Minibinder design against a HemN C-terminal domain-containing protein

The target was a HemN C-terminal domain-containing protein from unclassified Candidatus Omnitrophota.

Target sequence: MNPELRSRLASAANDAQTREVITFFFRDHPQGASFDGLKEMLFLHDAFEETQMTELVDQGILIFDGKRYKLAPTARQILDRDATILMDEFLRE

Starting binder: PSREQLEKALRRREEELAKVKAEYERVAAQGPSADNDRMLRKLSYKMSKLEWEYDIIEARLNA

Backbone model:
Amino acid sequence: MNPELRSRLASAANDAQTREVITFFFRDHPQGASFDGLKEMLFLHDAFEETQMTELVDQGILIFDGKRYKLAPTARQILDRDATILMDEFLRE
Amino acid sequence: PSREQLEKALRRREEELAKVKAEYERVAAQGPSADNDRMLRKLSYKMSKLEWEYDIIEARLNA
């Protein structure tokens, strides 16, 4: 397991909007979505910008294929073992 | 986590779920429109996510 990626995932999940985005790609849309497609499905603040998506790509949490974002396979493996990262901090292993 | 922490987390999800369900019914009562249909989809997703979290926390409580 990659402890640095797990730490970045946990830190990212502390932000409520970022947590919603990661949960969407993990639970509901493993095949991915464009940023516009994501905005049609989630309650995101107007100030949530696509640069926040590219930051998640830079951190290794998402991947981008030129059209769609999706959860990086390494991040999916971590969440498959402990989905409580996407919940209350006291639940995390 | 303690049993008390788990029970509190379940109660928080139940309370939020009740609020989201009430909002869903309010928007549905306004009738069909593009904006209302989009809102209902987002509210449905939020309810589904809360139920998923509830189930995970409940499983921990009963483990």

All structures and mutation effects described here were computed predictions, and none was measured.

Trial 1. The R12Y+E53M variant was predicted to lose affinity for the target. In the starting design, which served as the first reference, binder Arg12 on helix 1 formed a salt bridge with target Asp88, and binder Glu53 on helix 2 lay against target Met87. Tyrosine could not supply that charge, but the variant's placement was too uncertain to show what either new side chain did.

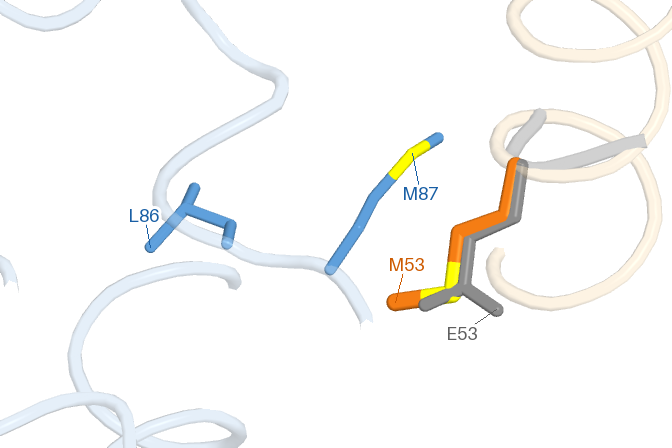
Binder E53M near target Leu86 and Met87, with the old side chain gray, the new one orange and target residues blue. Here and below, any dashes link polar atoms that lie close in one sampled model; only those that persist from model to model count as bonds in the text.

Trial 2. The best guess from the modelling was that E53N left binding unchanged. Asparagine rested against target Met87 as glutamate had, suggesting that this contact did not need a negative charge. The reference kept Glu53.

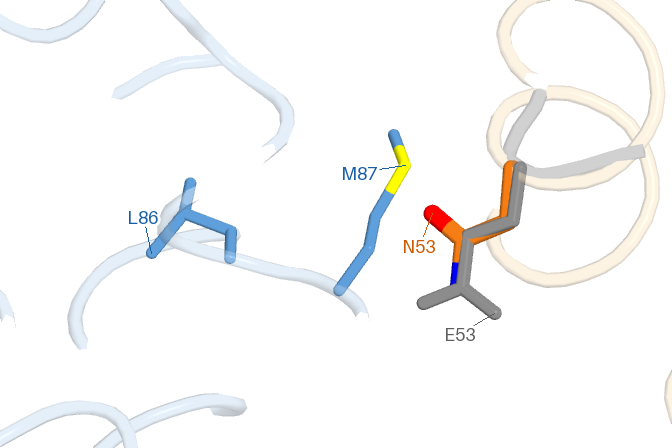
Binder E53N beside target Leu86 and Met87.

Trial 3. Taken on its own, K49V appeared to favor predicted binding, and it entered the reference. Binder Lys49, on helix 2, had touched target Thr23 and formed a salt bridge with Glu20, whereas valine only grazed Thr23 and Arg27. Helix 1 also traded contacts, exchanging a salt bridge to target Asp88 for one to Glu89. The contacts did not readily explain the gain, though removing a positive charge near target Arg27 may have helped.

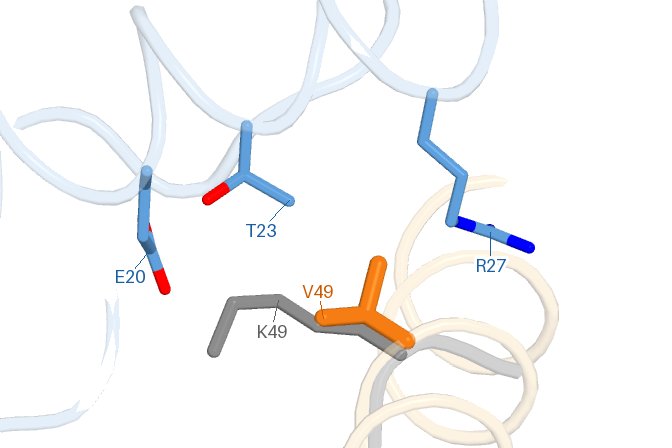
Binder K49V with target Glu20, Thr23 and Arg27.

Trial 4. With K42Y+W52S, predicted binding fell sharply. Binder Lys42 had lain along target residues Glu40 to Phe43 and hydrogen-bonded to the backbone of Lys39. Binder Trp52 had nestled among target Thr23, Phe26, Arg27, Ala83 and Met87, a space serine could hardly fill. Losing that ring was a plausible cause, but the mutations came together and yielded no reliable pose.

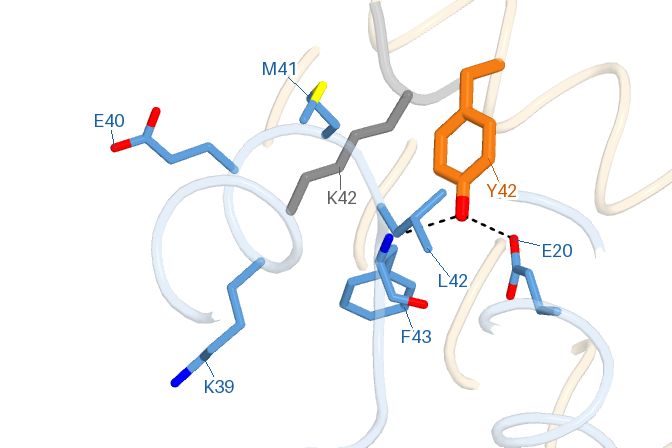
Binder K42Y with target Glu20 and the stretch from Lys39 to Phe43.

Trial 5. The R13W+K42W variant was expected to bind more weakly. Binder residue 13 exchanged a salt bridge with target Glu89 for packing against Met87 and Phe90. Binder Trp42 still touched target Leu42 and Phe43 and hydrogen-bonded to Glu20, but lacked the lysine's contacts with Lys39 through Met41. Other helix 1 contacts also disappeared, so the two large rings may have displaced more than they added.

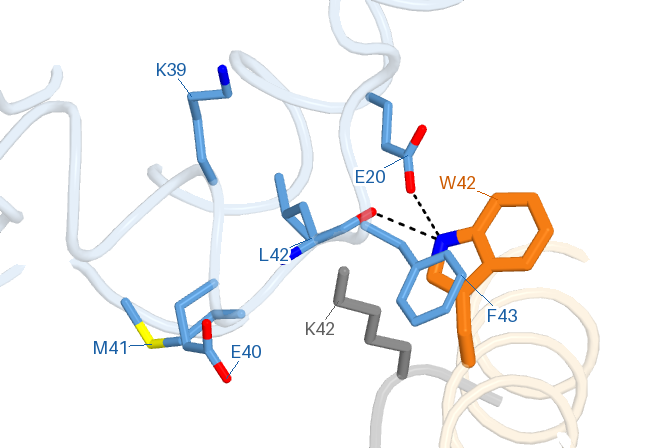
Binder K42W with target Glu20 and the stretch from Lys39 to Phe43.

Trial 6. R13I was judged likely to leave binding about where it was. Isoleucine gave up the salt bridge to target Glu89 and settled against Phe90, while binder Pro1 moved to target Leu91 and binder Ala9 to Phe90 and Leu91. The new hydrophobic contacts seemed roughly to repay what was lost, and the reference retained Arg13.

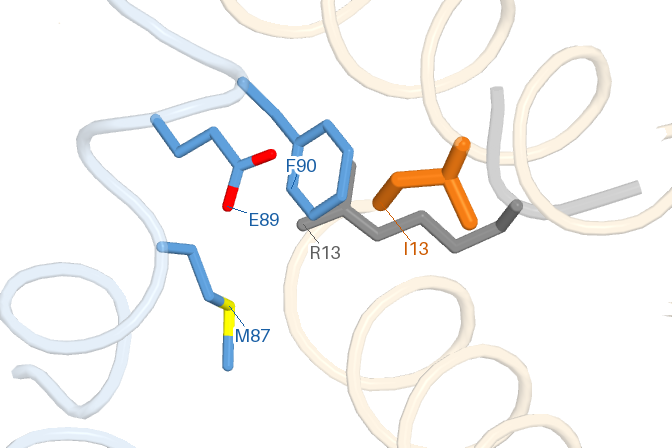
Binder R13I with target Met87, Glu89 and Phe90.

Trial 7. As a pair, Y45K+R60E appeared to disfavor binding in the prediction. Binder Tyr45 had covered target Phe24, Met41 and Leu42 and hydrogen-bonded to Asp28; lysine made only a salt bridge to Asp28. Near the end of helix 2, binder Arg60 had touched target Phe90 and paired with Glu93, whereas glutamate found no lasting partner. Either the lost packing or the charge reversal could have been responsible.

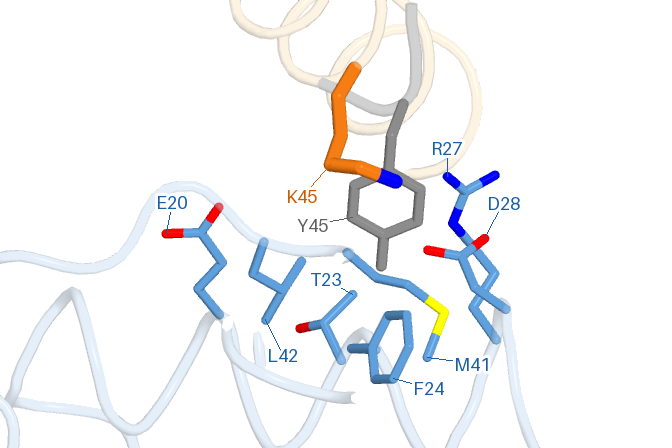
Binder Y45K among target Glu20, Thr23, Phe24, Arg27, Asp28, Met41 and Leu42.

Trial 8. With M39F, computed binding stayed put, and the mutation was not retained. Binder residue 39, on helix 2, leaned on target Phe43 as either methionine or phenylalanine, while binder Lys46 lost its contact with that ring. An aromatic side chain here offered no evident advantage.

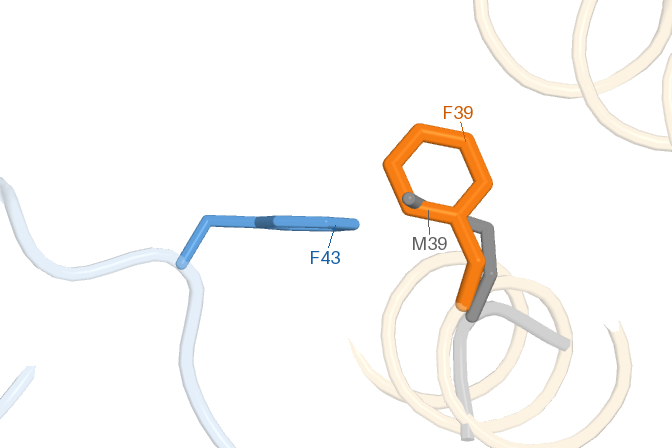
Binder M39F beside target Phe43.

Trial 9. The Y45R variant was predicted to gain affinity and became the reference. Arginine preserved the tyrosine's packing against target Phe24 and Leu42, though not Met41, and replaced a hydrogen bond to Asp28 with salt bridges to both Asp28 and Glu20. Its length and flat, charged tip probably suited a hydrophobic patch flanked by two acids, a combination that lysine had only partly engaged in trial 7. Helix 1 also returned to contacts seen in the starting design.

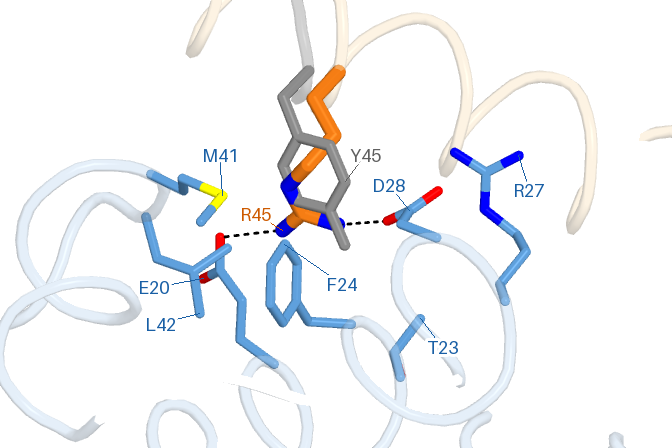
Binder Y45R among target Glu20, Thr23, Phe24, Arg27, Asp28, Met41 and Leu42.

Trial 10. The modelled verdict on L43A+R45Y was that it weakened binding. Restoring binder Tyr45 removed both salt bridges, leaving packing and a hydrogen bond to target Asp28. Binder Ala43 scarcely reached target Phe43, which leucine had contacted, and binder Met39 lost that ring too. The decline agreed with trial 9, although the alanine's share was unknown.

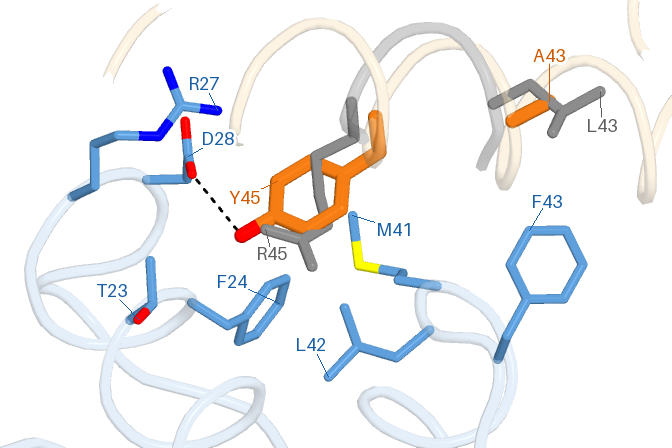
Binder L43A+R45Y with target Thr23, Phe24, Arg27, Asp28, Met41, Leu42 and Phe43.

Trial 11. Taken together, R13A+R60D appeared to disfavor predicted binding strongly. Binder Ala13 had no stable contact to replace the arginine's salt bridge with target Asp88. Binder Asp60 lost the hydrogen bond to the backbone of target Leu91 and merely brushed Thr84. As in trial 7, an acid at position 60 may have suited this acidic end of the target poorly, but neither trial isolated it.

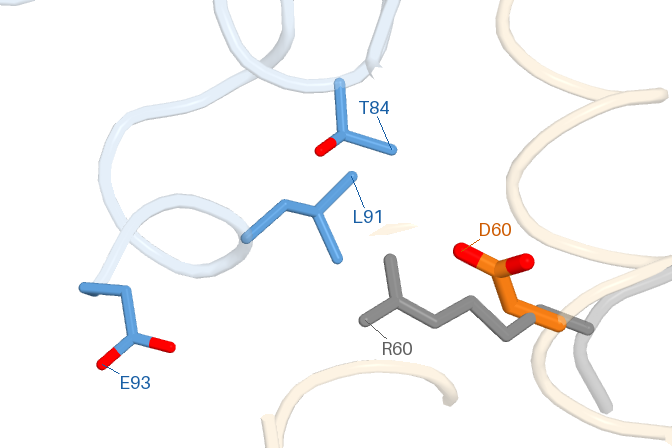
Binder R60D with target Thr84, Leu91 and Glu93.

Trial 12. With E53Y, expected binding dropped steeply. Tyrosine kept the glutamate's contact with target Met87 and even added a hydrogen bond to the backbone of Leu86, so the contacts did not account for the loss. Since the smaller asparagine had been tolerated, the ring may have been too bulky for this site.

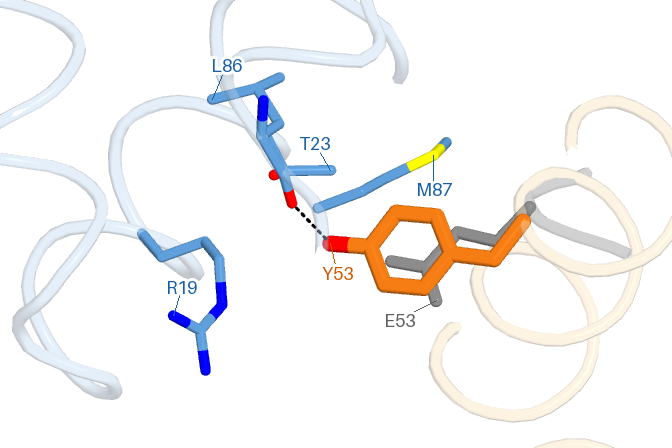
Binder E53Y with target Arg19, Thr23, Leu86 and Met87.

Trial 13. The S48N variant was predicted to lose affinity. Binder Ser48, on helix 2, had hydrogen-bonded to target Arg27, and with asparagine that link ran through backbone instead. Nearby, binder Arg45 lost its salt bridge to target Glu20 and bonded to the backbone of Met41. The larger side chain may have disturbed this polar network.

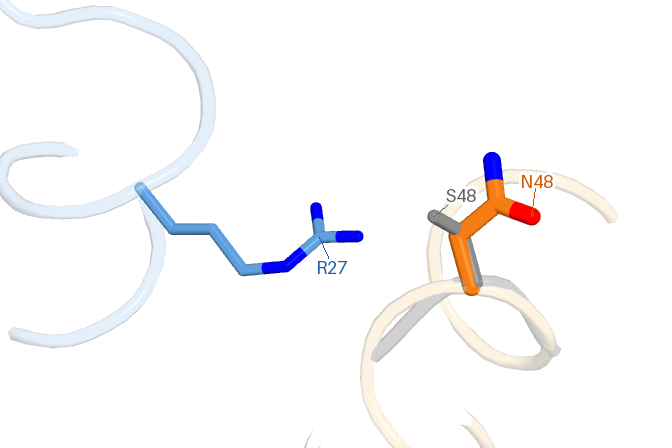
Binder S48N beside target Arg27.

Trial 14. The prediction for R13I+R38Y was that it strengthened binding, and both mutations joined the reference. Binder Ile13 traded a salt bridge with target Asp88 for packing on Phe90, while binder Tyr38, on helix 2, traded one with Glu40 for packing on Phe43. The pose shifted, bringing binder Pro1 onto target Leu91 and binder Ala9 onto Phe90 and Leu91. Covering both target phenylalanines plausibly outweighed the lost charge pairs. R13I had been neutral on an earlier reference, but R38Y was never tried alone, so the credit belonged to the pair.

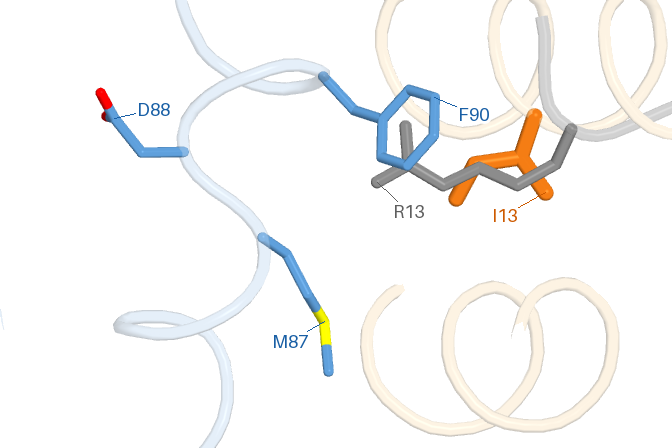
Binder R13I with target Met87, Asp88 and Phe90.

Trial 15. In combination, L50K+E53I appeared to weigh heavily against predicted binding. Binder Leu50, on helix 2, had packed against target Phe90, which lysine hardly reached. Binder Ile53 kept the contact with target Met87 and added Phe90, while binder Ala9 lost target Leu91. A charge beside this hydrophobic patch or a branched side chain at 53 could each have spoiled the fit.

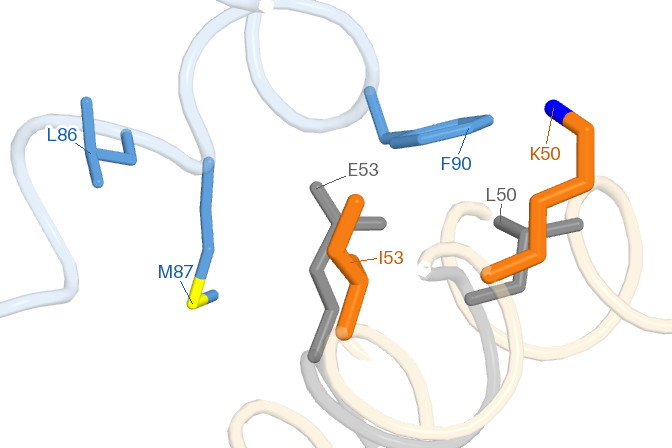
Binder L50K+E53I with target Leu86, Met87 and Phe90.

Trial 16. With R45M+E53L, computed binding went far down. The binder adopted a different pose, in which its Met45 touched target Asn14 instead of pairing with Glu20 and Asp28. Binder Leu53 spread from target Met87 onto Leu86 and Phe90. Losing the arginine's salt bridges may have released the original pose, although the leucine could also have contributed.

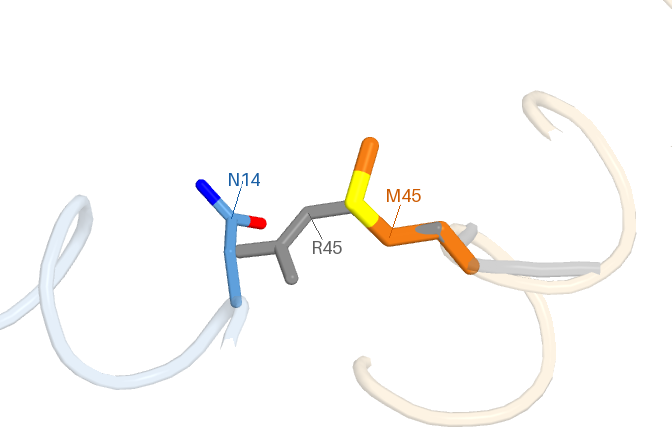
Binder R45M with target Asn14, the old binder laid onto the new pose.

The best design was that of trial 14, carrying R13I+R38Y+Y45R+K49V. It was predicted to bind far better than the starting design, with a confidently modelled interface.

Final binder: PSREQLEKALRRIEEELAKVKAEYERVAAQGPSADNDYMLRKLSRKMSVLEWEYDIIEARLNA

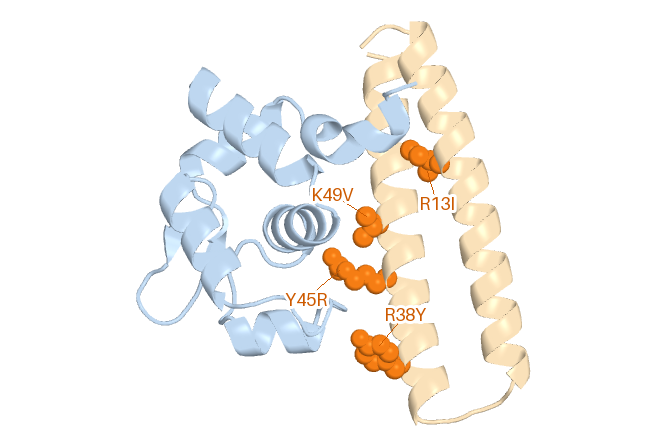
The final complex, with the target pale blue, the binder pale orange and side chains that differ from the start as orange spheres.

The predictions favored a binder with hydrophobic contacts on either side of a small polar network. In that network, binder Arg45 paired with target Glu20 and Asp28, and the small Ser48 hydrogen-bonded to Arg27; valine was preferred to lysine at neighboring position 49. Binder Trp52 made the broadest contact, among target Thr23, Phe26, Arg27, Ala83 and Met87, though it was never changed alone. On one side, binder Tyr38, Arg41 and Lys42 covered target Phe43. On the other, binder Ala9, Ile13 and Leu50 gathered at target Phe90, with Ile56 and Ile57 on Met87, while binder Arg60 engaged target Asp82 and Thr84.

Position 53 did best with glutamate or asparagine: tyrosine alone was strongly disfavored, and every pair placing a hydrophobic residue there lost predicted affinity. The predictions also argued against asparagine at 48 and, on the weaker evidence of paired mutations, against aromatics at 42, lysine at 50, a small residue at 52 and acids at 60.